The target is a fimbrial protein from Pseudoalteromonas.

Target sequence: MNKIKFLTLLLAFSGTVNASCNKYACEGVSNVVFSSVVATTDEVKIKFHEGTDATLSCSLDNDNAALLNSQSANYRNMQSMLLTAIAANLPIALKFDNTSPICEVESIEVKVVE

Starting nanobody binder, numbered sequentially rather than by an antibody scheme: ELQLVESGGGLVQAGGSLTVSCAASGFTYDKDTLGWSRQAPGKERELVAGIAPDGKIKYADTVKGRFTISRDNAKNTLYLQMNSLKPEDTAMYYCARFVRYRDGPYRSRLYWGQGTQVTVSG

Predicted starting complex, target first:
Amino acid sequence: MNKIKFLTLLLAFSGTVNASCNKYACEGVSNVVFSSVVATTDEVKIKFHEGTDATLSCSLDNDNAALLNSQSANYRNMQSMLLTAIAANLPIALKFDNTSPICEVESIEVKVVE
Amino acid sequence: ELQLVESGGGLVQAGGSLTVSCAASGFTYDKDTLGWSRQAPGKERELVAGIAPDGKIKYADTVKGRFTISRDNAKNTLYLQMNSLKPEDTAMYYCARFVRYRDGPYRSRLYWGQGTQVTVSG
């Protein structure tokens, strides 16, 4: 066990360890990062798995969700990227607005898996 | 219409204490996530503290242990008790509210107050 610490660290480099989030961002394959995307008449929300809220500096809402701001200039682009990543279970990185105590998604990056 | 009004800012000596408050209008206040952010001159706005409807509280590392956020749902008021103040705490302090339902068409669910100035002289 002790002799394979470097192997354990190397396995952790896959970026899918259970704490894929830091205070301002979450990343990993889509189904590891979040559980669902909900569109209502008023908003699109990203629902996260339990435990994500405790890691983030911002607060998720009562549904354990962050808001995708419909007033953003890139709202349609961000929504399309989000849905594409879900459909193909692609690696995704979500960054939250670090100026707000309330979780609002500031940027979305979908990564090509080779 | 939904409004957020901050008050209680002022000039205080380093090491001193100050409480700022934010009065909110409207209904469903107990369902909202609330918080404080601040902006120092020439700096970007930064989060300070947040409080969820279930009472979970979060603090920025720079204020943890010195600041206390609280809410009074009966008065629709959010508080920030600031202790052991430092000159770097000098900023405009903004109240934030994430409402559960929109207060009209085309309105954001995230609202900010006008701010209250806190100045710490050292």

All structures and binding outcomes here are computed predictions, with no experiment behind them.

## Variant 1: R109E

Q: Is R109E predicted to impair the nanobody's binding to the target?

A: Yes, severely. Arg109, in the binder's CDR3 loop, forms a salt bridge with target Glu43. With glutamate there, no reliable binding pose emerges, plausibly because like charges now repel. The starting design remains the parent, the design on which the next swap is made.

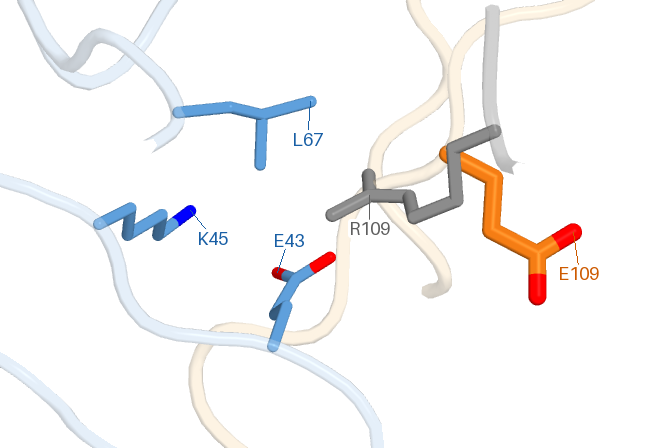
R109E, with the old side chain in gray, the new one in orange, and target Glu43, Lys45 and Leu67 in blue. Each close-up shows one of several predicted models, with close polar atoms joined by dashes; the text follows the consensus of the predictions, so the two can differ.

## Variant 2: A96I

Q: Suppose someone swaps in A96I. Would that be an upgrade?

A: No, it is a large predicted downgrade. Ala96 in CDR3 rests against target Pro101, and the isoleucine variant cannot be placed with confidence. There is probably too little room for a branched side chain.

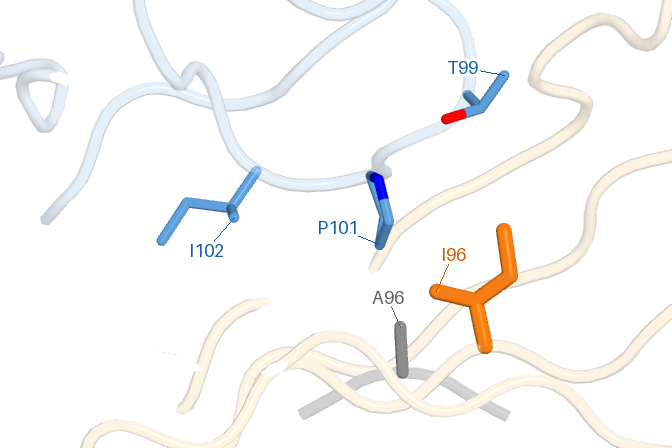
A96I beside target Thr99, Pro101 and Ile102.

## Variant 3: F98Y+R100Y+Y106H

Q: Does F98Y+R100Y+Y106H, all in CDR3, strengthen binding?

A: Yes, predicted binding strengthens. Where the binder's Arg100 only grazes target Asn62, Tyr100 lies against it and also packs and hydrogen-bonds with target Asp63. Tyr98 keeps phenylalanine's contacts with target Leu67 and Ile102 but loses target Asp61, while position 106 has no lasting contact either way. In CDR2, Lys58 gives up its salt bridge to target Asp53 and its packing against target Cys58.

Tyr100 looks helpful, but swaps made together cannot be credited separately. This variant becomes the parent.

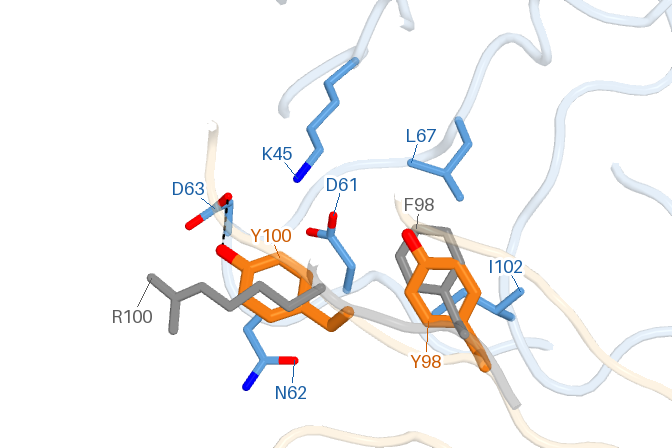
F98Y and R100Y with target Asp61, Asn62, Asp63, Leu67 and Ile102.

## Variant 4: L110D

Q: Is L110D worth synthesizing if my goal is tighter binding?

A: No, it is expected to bind far worse. Leu110 in CDR3 makes a hydrophobic contact with target Ile102, and aspartate leaves no dependable pose. Burying a charge against a nonpolar side chain is the likely cost.

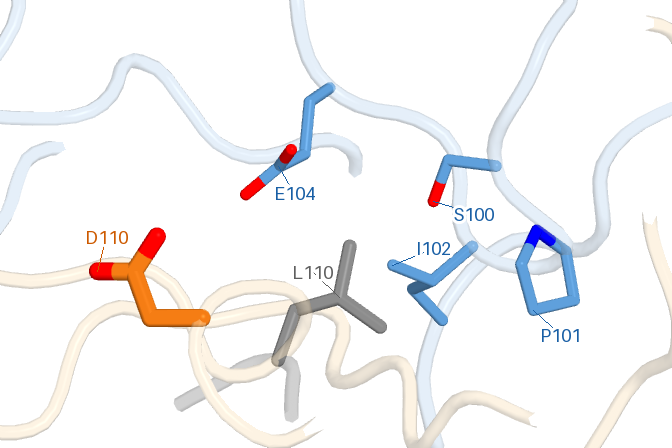
L110D laid onto the parent's pose, near target Pro101, Ile102 and Glu104.

## Variant 5: T33I

Q: Does T33I impair binding?

A: No, it improves predicted binding. Thr33 in CDR1 touches target Pro101 and Ile102; isoleucine keeps both and reaches target Ser59 and Asp61, apparently filling the space better with its larger nonpolar side chain. The binder's Lys31, Pro53 and Trp112 also gain contacts with target Asn62, Asp61 and Pro101, respectively. T33I is carried forward.

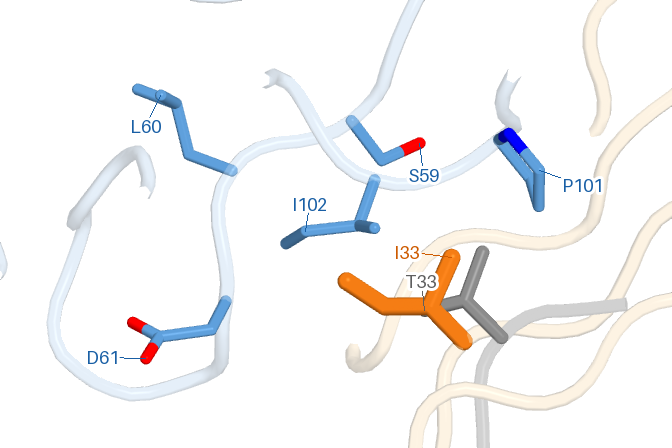
T33I among target Ser59, Asp61, Pro101 and Ile102.

## Variant 6: Y100R

Q: Suppose Y100R restores the original arginine. Is that an upgrade?

A: No, it is a computed downgrade. The binder's Tyr100 lies along target Asp61, Asn62 and Asp63, hydrogen-bonding to the last. Arginine offers only a hydrogen bond to target Asn62, and the binder's Pro53 and Trp112 lose their new contacts. Despite the nearby acids, a ring seems to serve better than a positive charge.

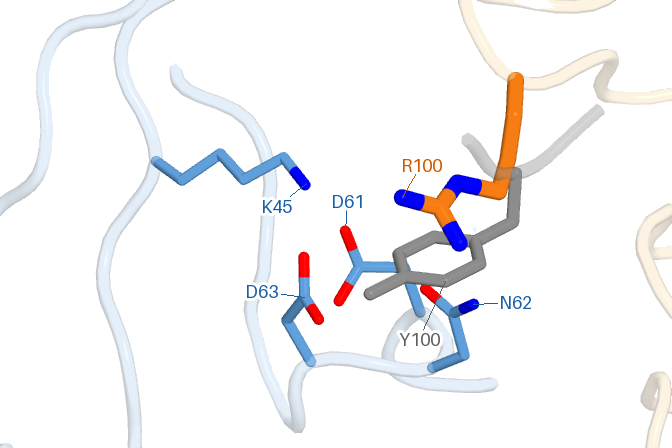
Y100R beside target Asp61, Asn62 and Asp63.

## Variant 7: I33V+K58L+L110I

Q: Does I33V+K58L+L110I strengthen binding?

A: No, modelled binding gets much weaker, and the pose changes. The binder's Val33 no longer reaches target Ser59 or Asp61, and its Ile110 loses target Ile102. Lys58 in CDR2 hydrogen-bonds to the backbone of target Asp53, Leu56 and Cys58; leucine's side chain cannot, and sits against target Ser57 and Pro101 instead. Any of these losses could contribute.

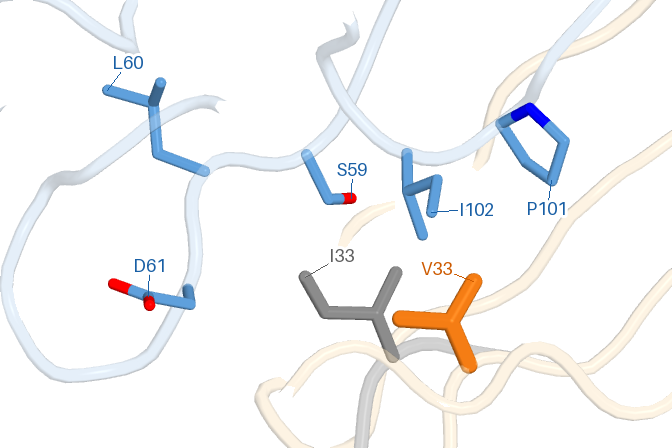
I33V with target Ser59, Asp61, Pro101 and Ile102.

## Variant 8: Y98F

Q: Is Y98F worth making for tighter binding?

A: No, it is predicted to bind worse. Either ring in CDR3 contacts target Leu67 and Ile102, but only tyrosine has the hydroxyl that, in this parent, hydrogen-bonds to target Glu43. The binder's Tyr100 also loses its hydrogen bond. New salt bridges from its Arg102 and Arg109 to target Asp42 and Glu43 apparently do not compensate.

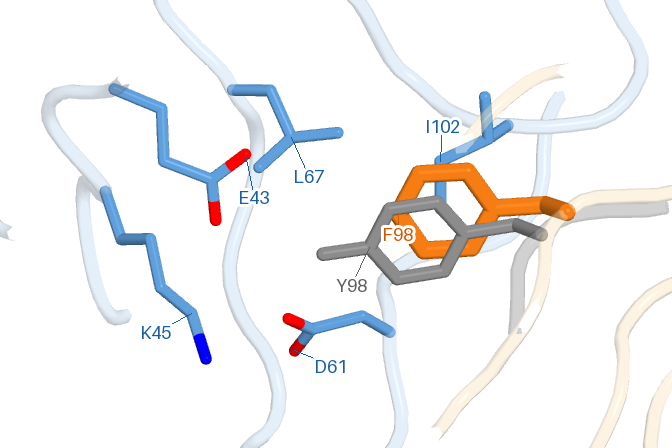
Y98F near target Glu43, Leu67 and Ile102.

## Variant 9: A52L+R107Q+L110S

Q: Does A52L+R107Q+L110S impair binding?

A: Yes, predicted binding suffers greatly, with no credible pose. In the parent, Ala52 in CDR2 brushes target Ser59, while Arg107 and Leu110 in CDR3 contact target Asp42 and Ile102, respectively. Added bulk, lost charge and lost hydrophobic contact are all possible causes.

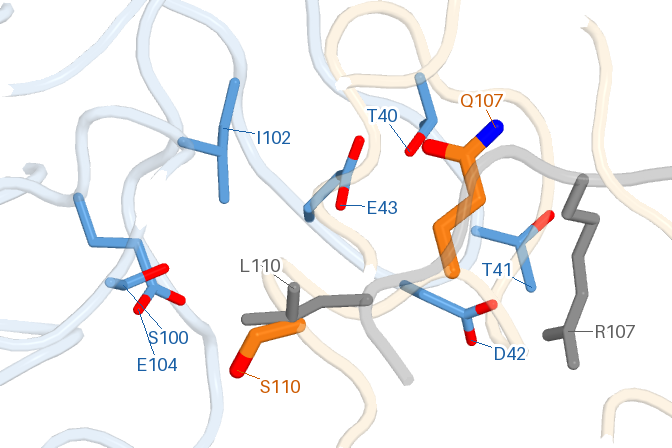
R107Q and L110S laid onto the parent's pose, with target Asp42, Glu43 and Ile102.

## Variant 10: S108P

Q: Suppose someone swaps in S108P. Would binding benefit?

A: Yes, this is a predicted upgrade. Ser108 in CDR3 hardly reaches target Glu43, whereas proline settles against target Asp42. The binder's Arg102 gains a salt bridge to that same aspartate, although its Trp112 loses target Pro101. Proline restricts the backbone and may hold the loop in a useful shape. S108P joins the parent.

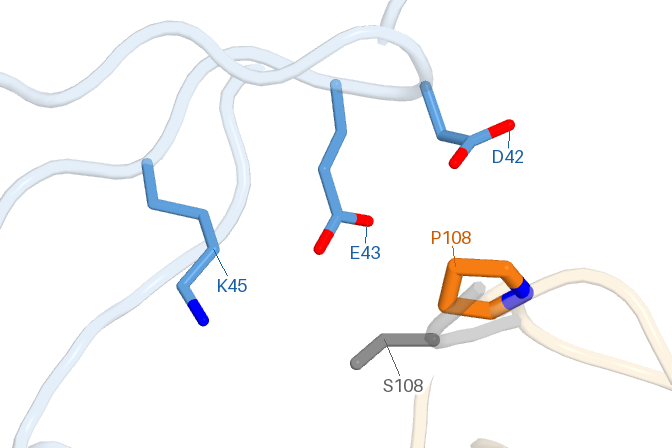
S108P beside target Asp42, Glu43 and Lys45.

## Variant 11: L34M+Y98F+R102G

Q: Does L34M+Y98F+R102G strengthen binding?

A: No, computed binding is far weaker. In CDR3, Phe98 loses the hydrogen bond to target Glu43 and contact with target Asp61, and Gly102 cannot bridge to target Asp42. Met34 in CDR1 loses a faint touch on target Pro101. Salt bridges appear elsewhere without rescuing the variant, and each swap's share is unclear.

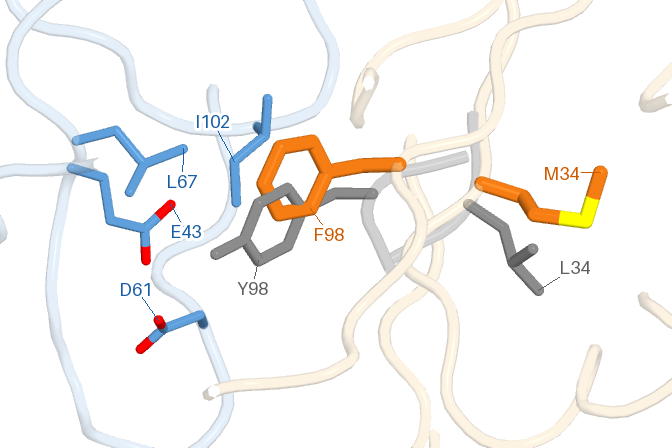
Y98F and L34M with target Glu43, Asp61, Leu67 and Ile102.

## Variant 12: R102N

Q: Should I synthesize R102N if I want tighter binding?

A: No, it is expected to bind worse. The shorter, neutral asparagine loses the salt bridge from CDR3 to target Asp42, and the binder's Pro108 loses that residue too. Arginine's reach and charge probably help anchor the loop.

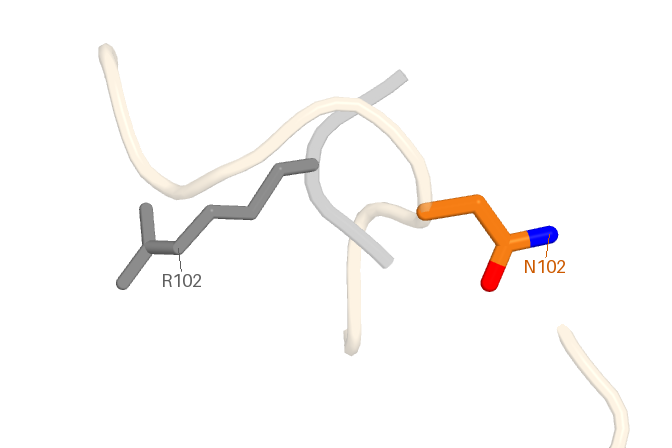
R102N, with the parent laid onto the new pose and no target residue close enough to draw.

## Variant 13: L110M

Q: Does L110M impair binding?

A: Yes, predicted binding is impaired. Methionine keeps this CDR3 position's contact with target Ile102 and adds target Pro101, which the binder's Trp112 also regains. The contacts do not explain the decline, a reminder that touching more of the target is not always better.

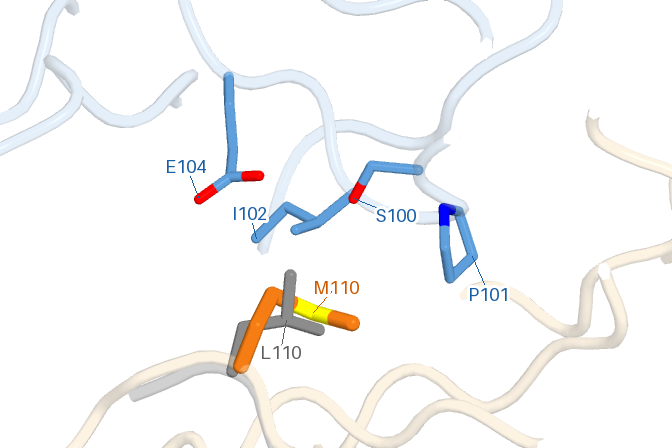
L110M near target Ser100, Pro101 and Ile102.

## Variant 14: Y100K

Q: Suppose Y100K is swapped in. Would that be an upgrade?

A: No, it is a modelled downgrade. The binder's Tyr100 packs against target Asn62 and Asp63 and hydrogen-bonds to the latter; lysine merely skims the asparagine. Its Lys31, Ile33 and Pro53 also lose contacts, suggesting that the ring helps seat neighboring loops.

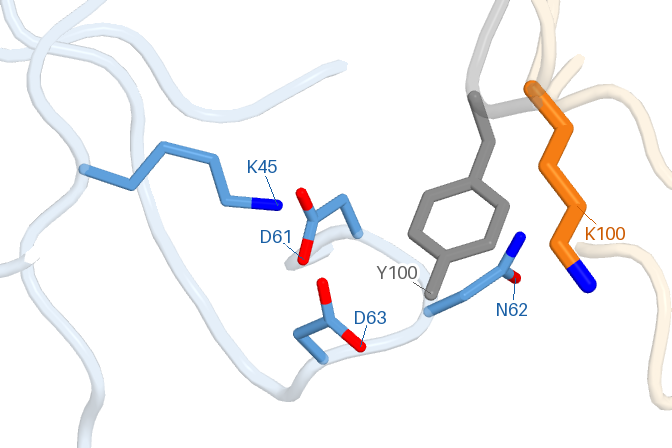
Y100K beside target Asp61, Asn62 and Asp63.

## Variant 15: I33T+L34M+P108A

Q: Does I33T+L34M+P108A strengthen binding?

A: No, predicted binding weakens sharply. In CDR1, Thr33 retains only target Ile102, and Met34 has no stable contact. In CDR3, Ala108 loses target Asp42. Undoing the packing gained at positions 33 and 108 is a plausible cause, though no swap is isolated here.

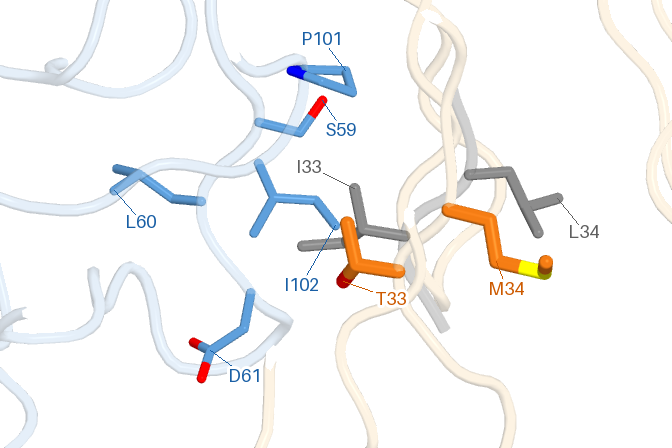
I33T and L34M with target Ser59, Asp61, Pro101 and Ile102.

## Variant 16: I57T+Y98F+Y100R

Q: Is I57T+Y98F+Y100R worth synthesizing for tighter binding?

A: No, it is predicted to bind far worse and finds no convincing pose. It removes the CDR3 tyrosines that hydrogen-bond to target Glu43 and Asp63, and each of those swaps is unfavorable alone in an earlier parent. Ile57 in CDR2 has no persistent target contact, so its role is uncertain.

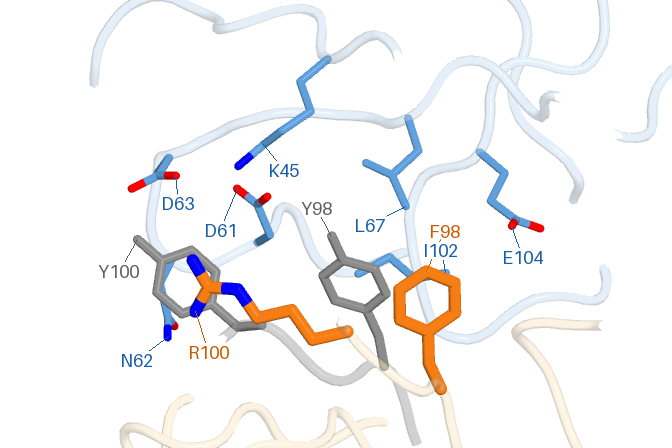
Y98F and Y100R with target Asn62, Asp63, Leu67 and Ile102.

## Variant 17: Y100R

Q: Does Y100R impair binding now that the parent carries Pro108?

A: Yes, computed binding is again impaired. Arginine touches target Asn62 but loses tyrosine's packing and hydrogen bond with target Asp63. As with lysine, the binder's Lys31, Ile33 and Pro53 shed contacts, and gains elsewhere seem insufficient.

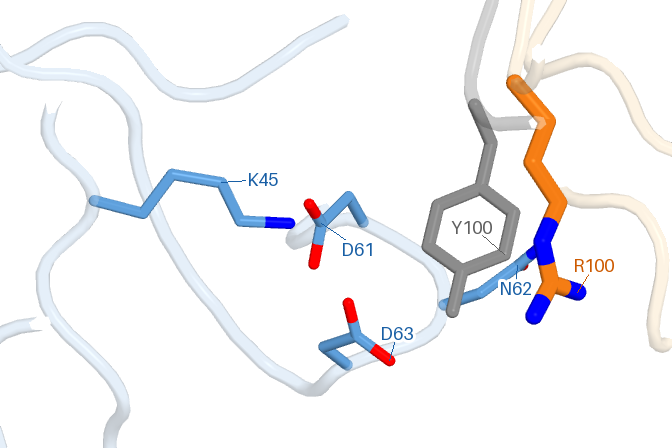
Y100R near target Lys45, Asp61, Asn62 and Asp63.

## Variant 18: P108I

Q: Suppose someone swaps in P108I. Is that an upgrade?

A: No, it is a steep predicted downgrade. The binder's Pro108 rests on target Asp42, and with isoleucine the pose becomes uncertain. This suggests that proline's compact ring or backbone restraint matters more than nonpolar character alone.

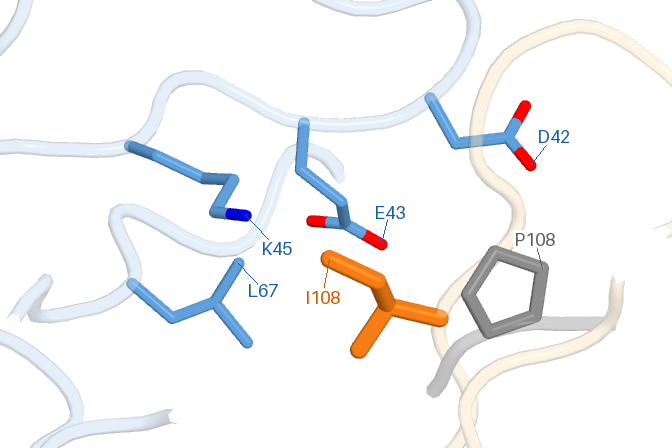
P108I beside target Asp42, Glu43, Lys45 and Leu67.

## Variant 19: G35I+R102G+P108Y

Q: Does G35I+R102G+P108Y strengthen binding?

A: No, modelled binding is much weaker, with no trustworthy pose. The binder gives up Arg102 and Pro108, both partners of target Asp42. Gly35 in CDR1 lies just within reach of target Pro101, so isoleucine may also crowd that spot. These effects cannot be separated.

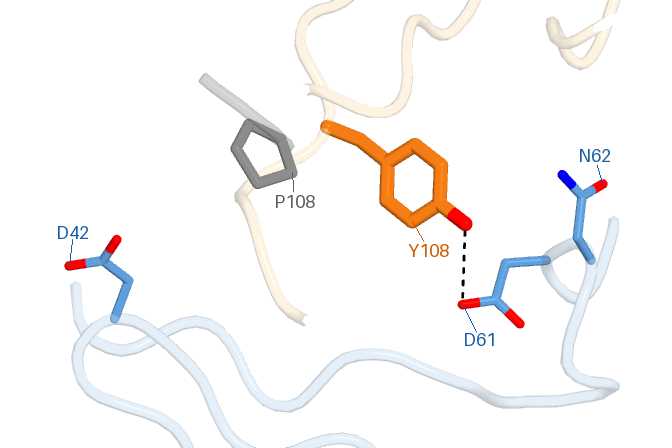
P108Y with target Asp42, Asp61 and Asn62.

## What the target wants

The best design is variant 10, which carries T33I+F98Y+R100Y+Y106H+S108P. It has a confidently modelled interface and is predicted to bind far better than the start.

Final sequence: ELQLVESGGGLVQAGGSLTVSCAASGFTYDKDILGWSRQAPGKERELVAGIAPDGKIKYADTVKGRFTISRDNAKNTLYLQMNSLKPEDTAMYYCARYVYYRDGPHRPRLYWGQGTQVTVSG

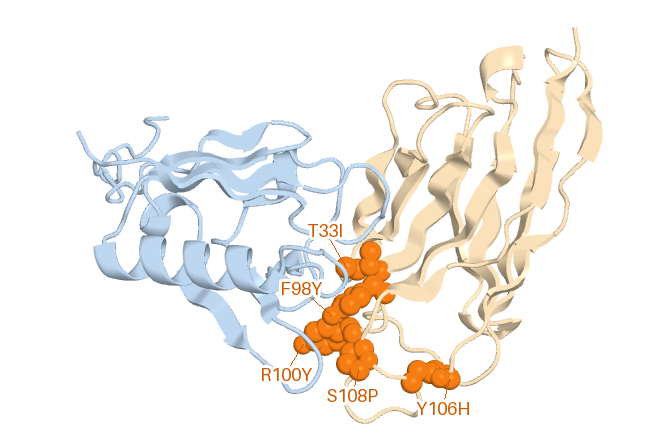
The final complex, with the target in pale blue, the binder in pale orange and side chains that differ from the start as orange spheres.

The predictions favor closely fitted nonpolar side chains around target Pro101 and Ile102: isoleucine at binder position 33, a small alanine at 96 and leucine at 110. They favor tyrosines at binder positions 98 and 100, which combine ring packing with hydrogen bonds to target Glu43 and Asp63. Near target Asp42 and Glu43, they favor the binder's Arg102 and Pro108, and arginine over glutamate at 109.

Other modelled contacts are never tested alone. The binder's Lys58 hydrogen-bonds to the target backbone, its Arg107 and Asp61 form salt bridges with target Asp42 and Lys23, and its framework residues Ser37, Arg45, Leu47 and Trp112 line the target stretch from Asn98 to Pro101.

In the binder, the predictions disfavor acids at 109 or 110, isoleucine at 96 or 108, and a positive charge in place of Tyr100. Even conservative swaps such as Y98F and L110M weaken predicted binding.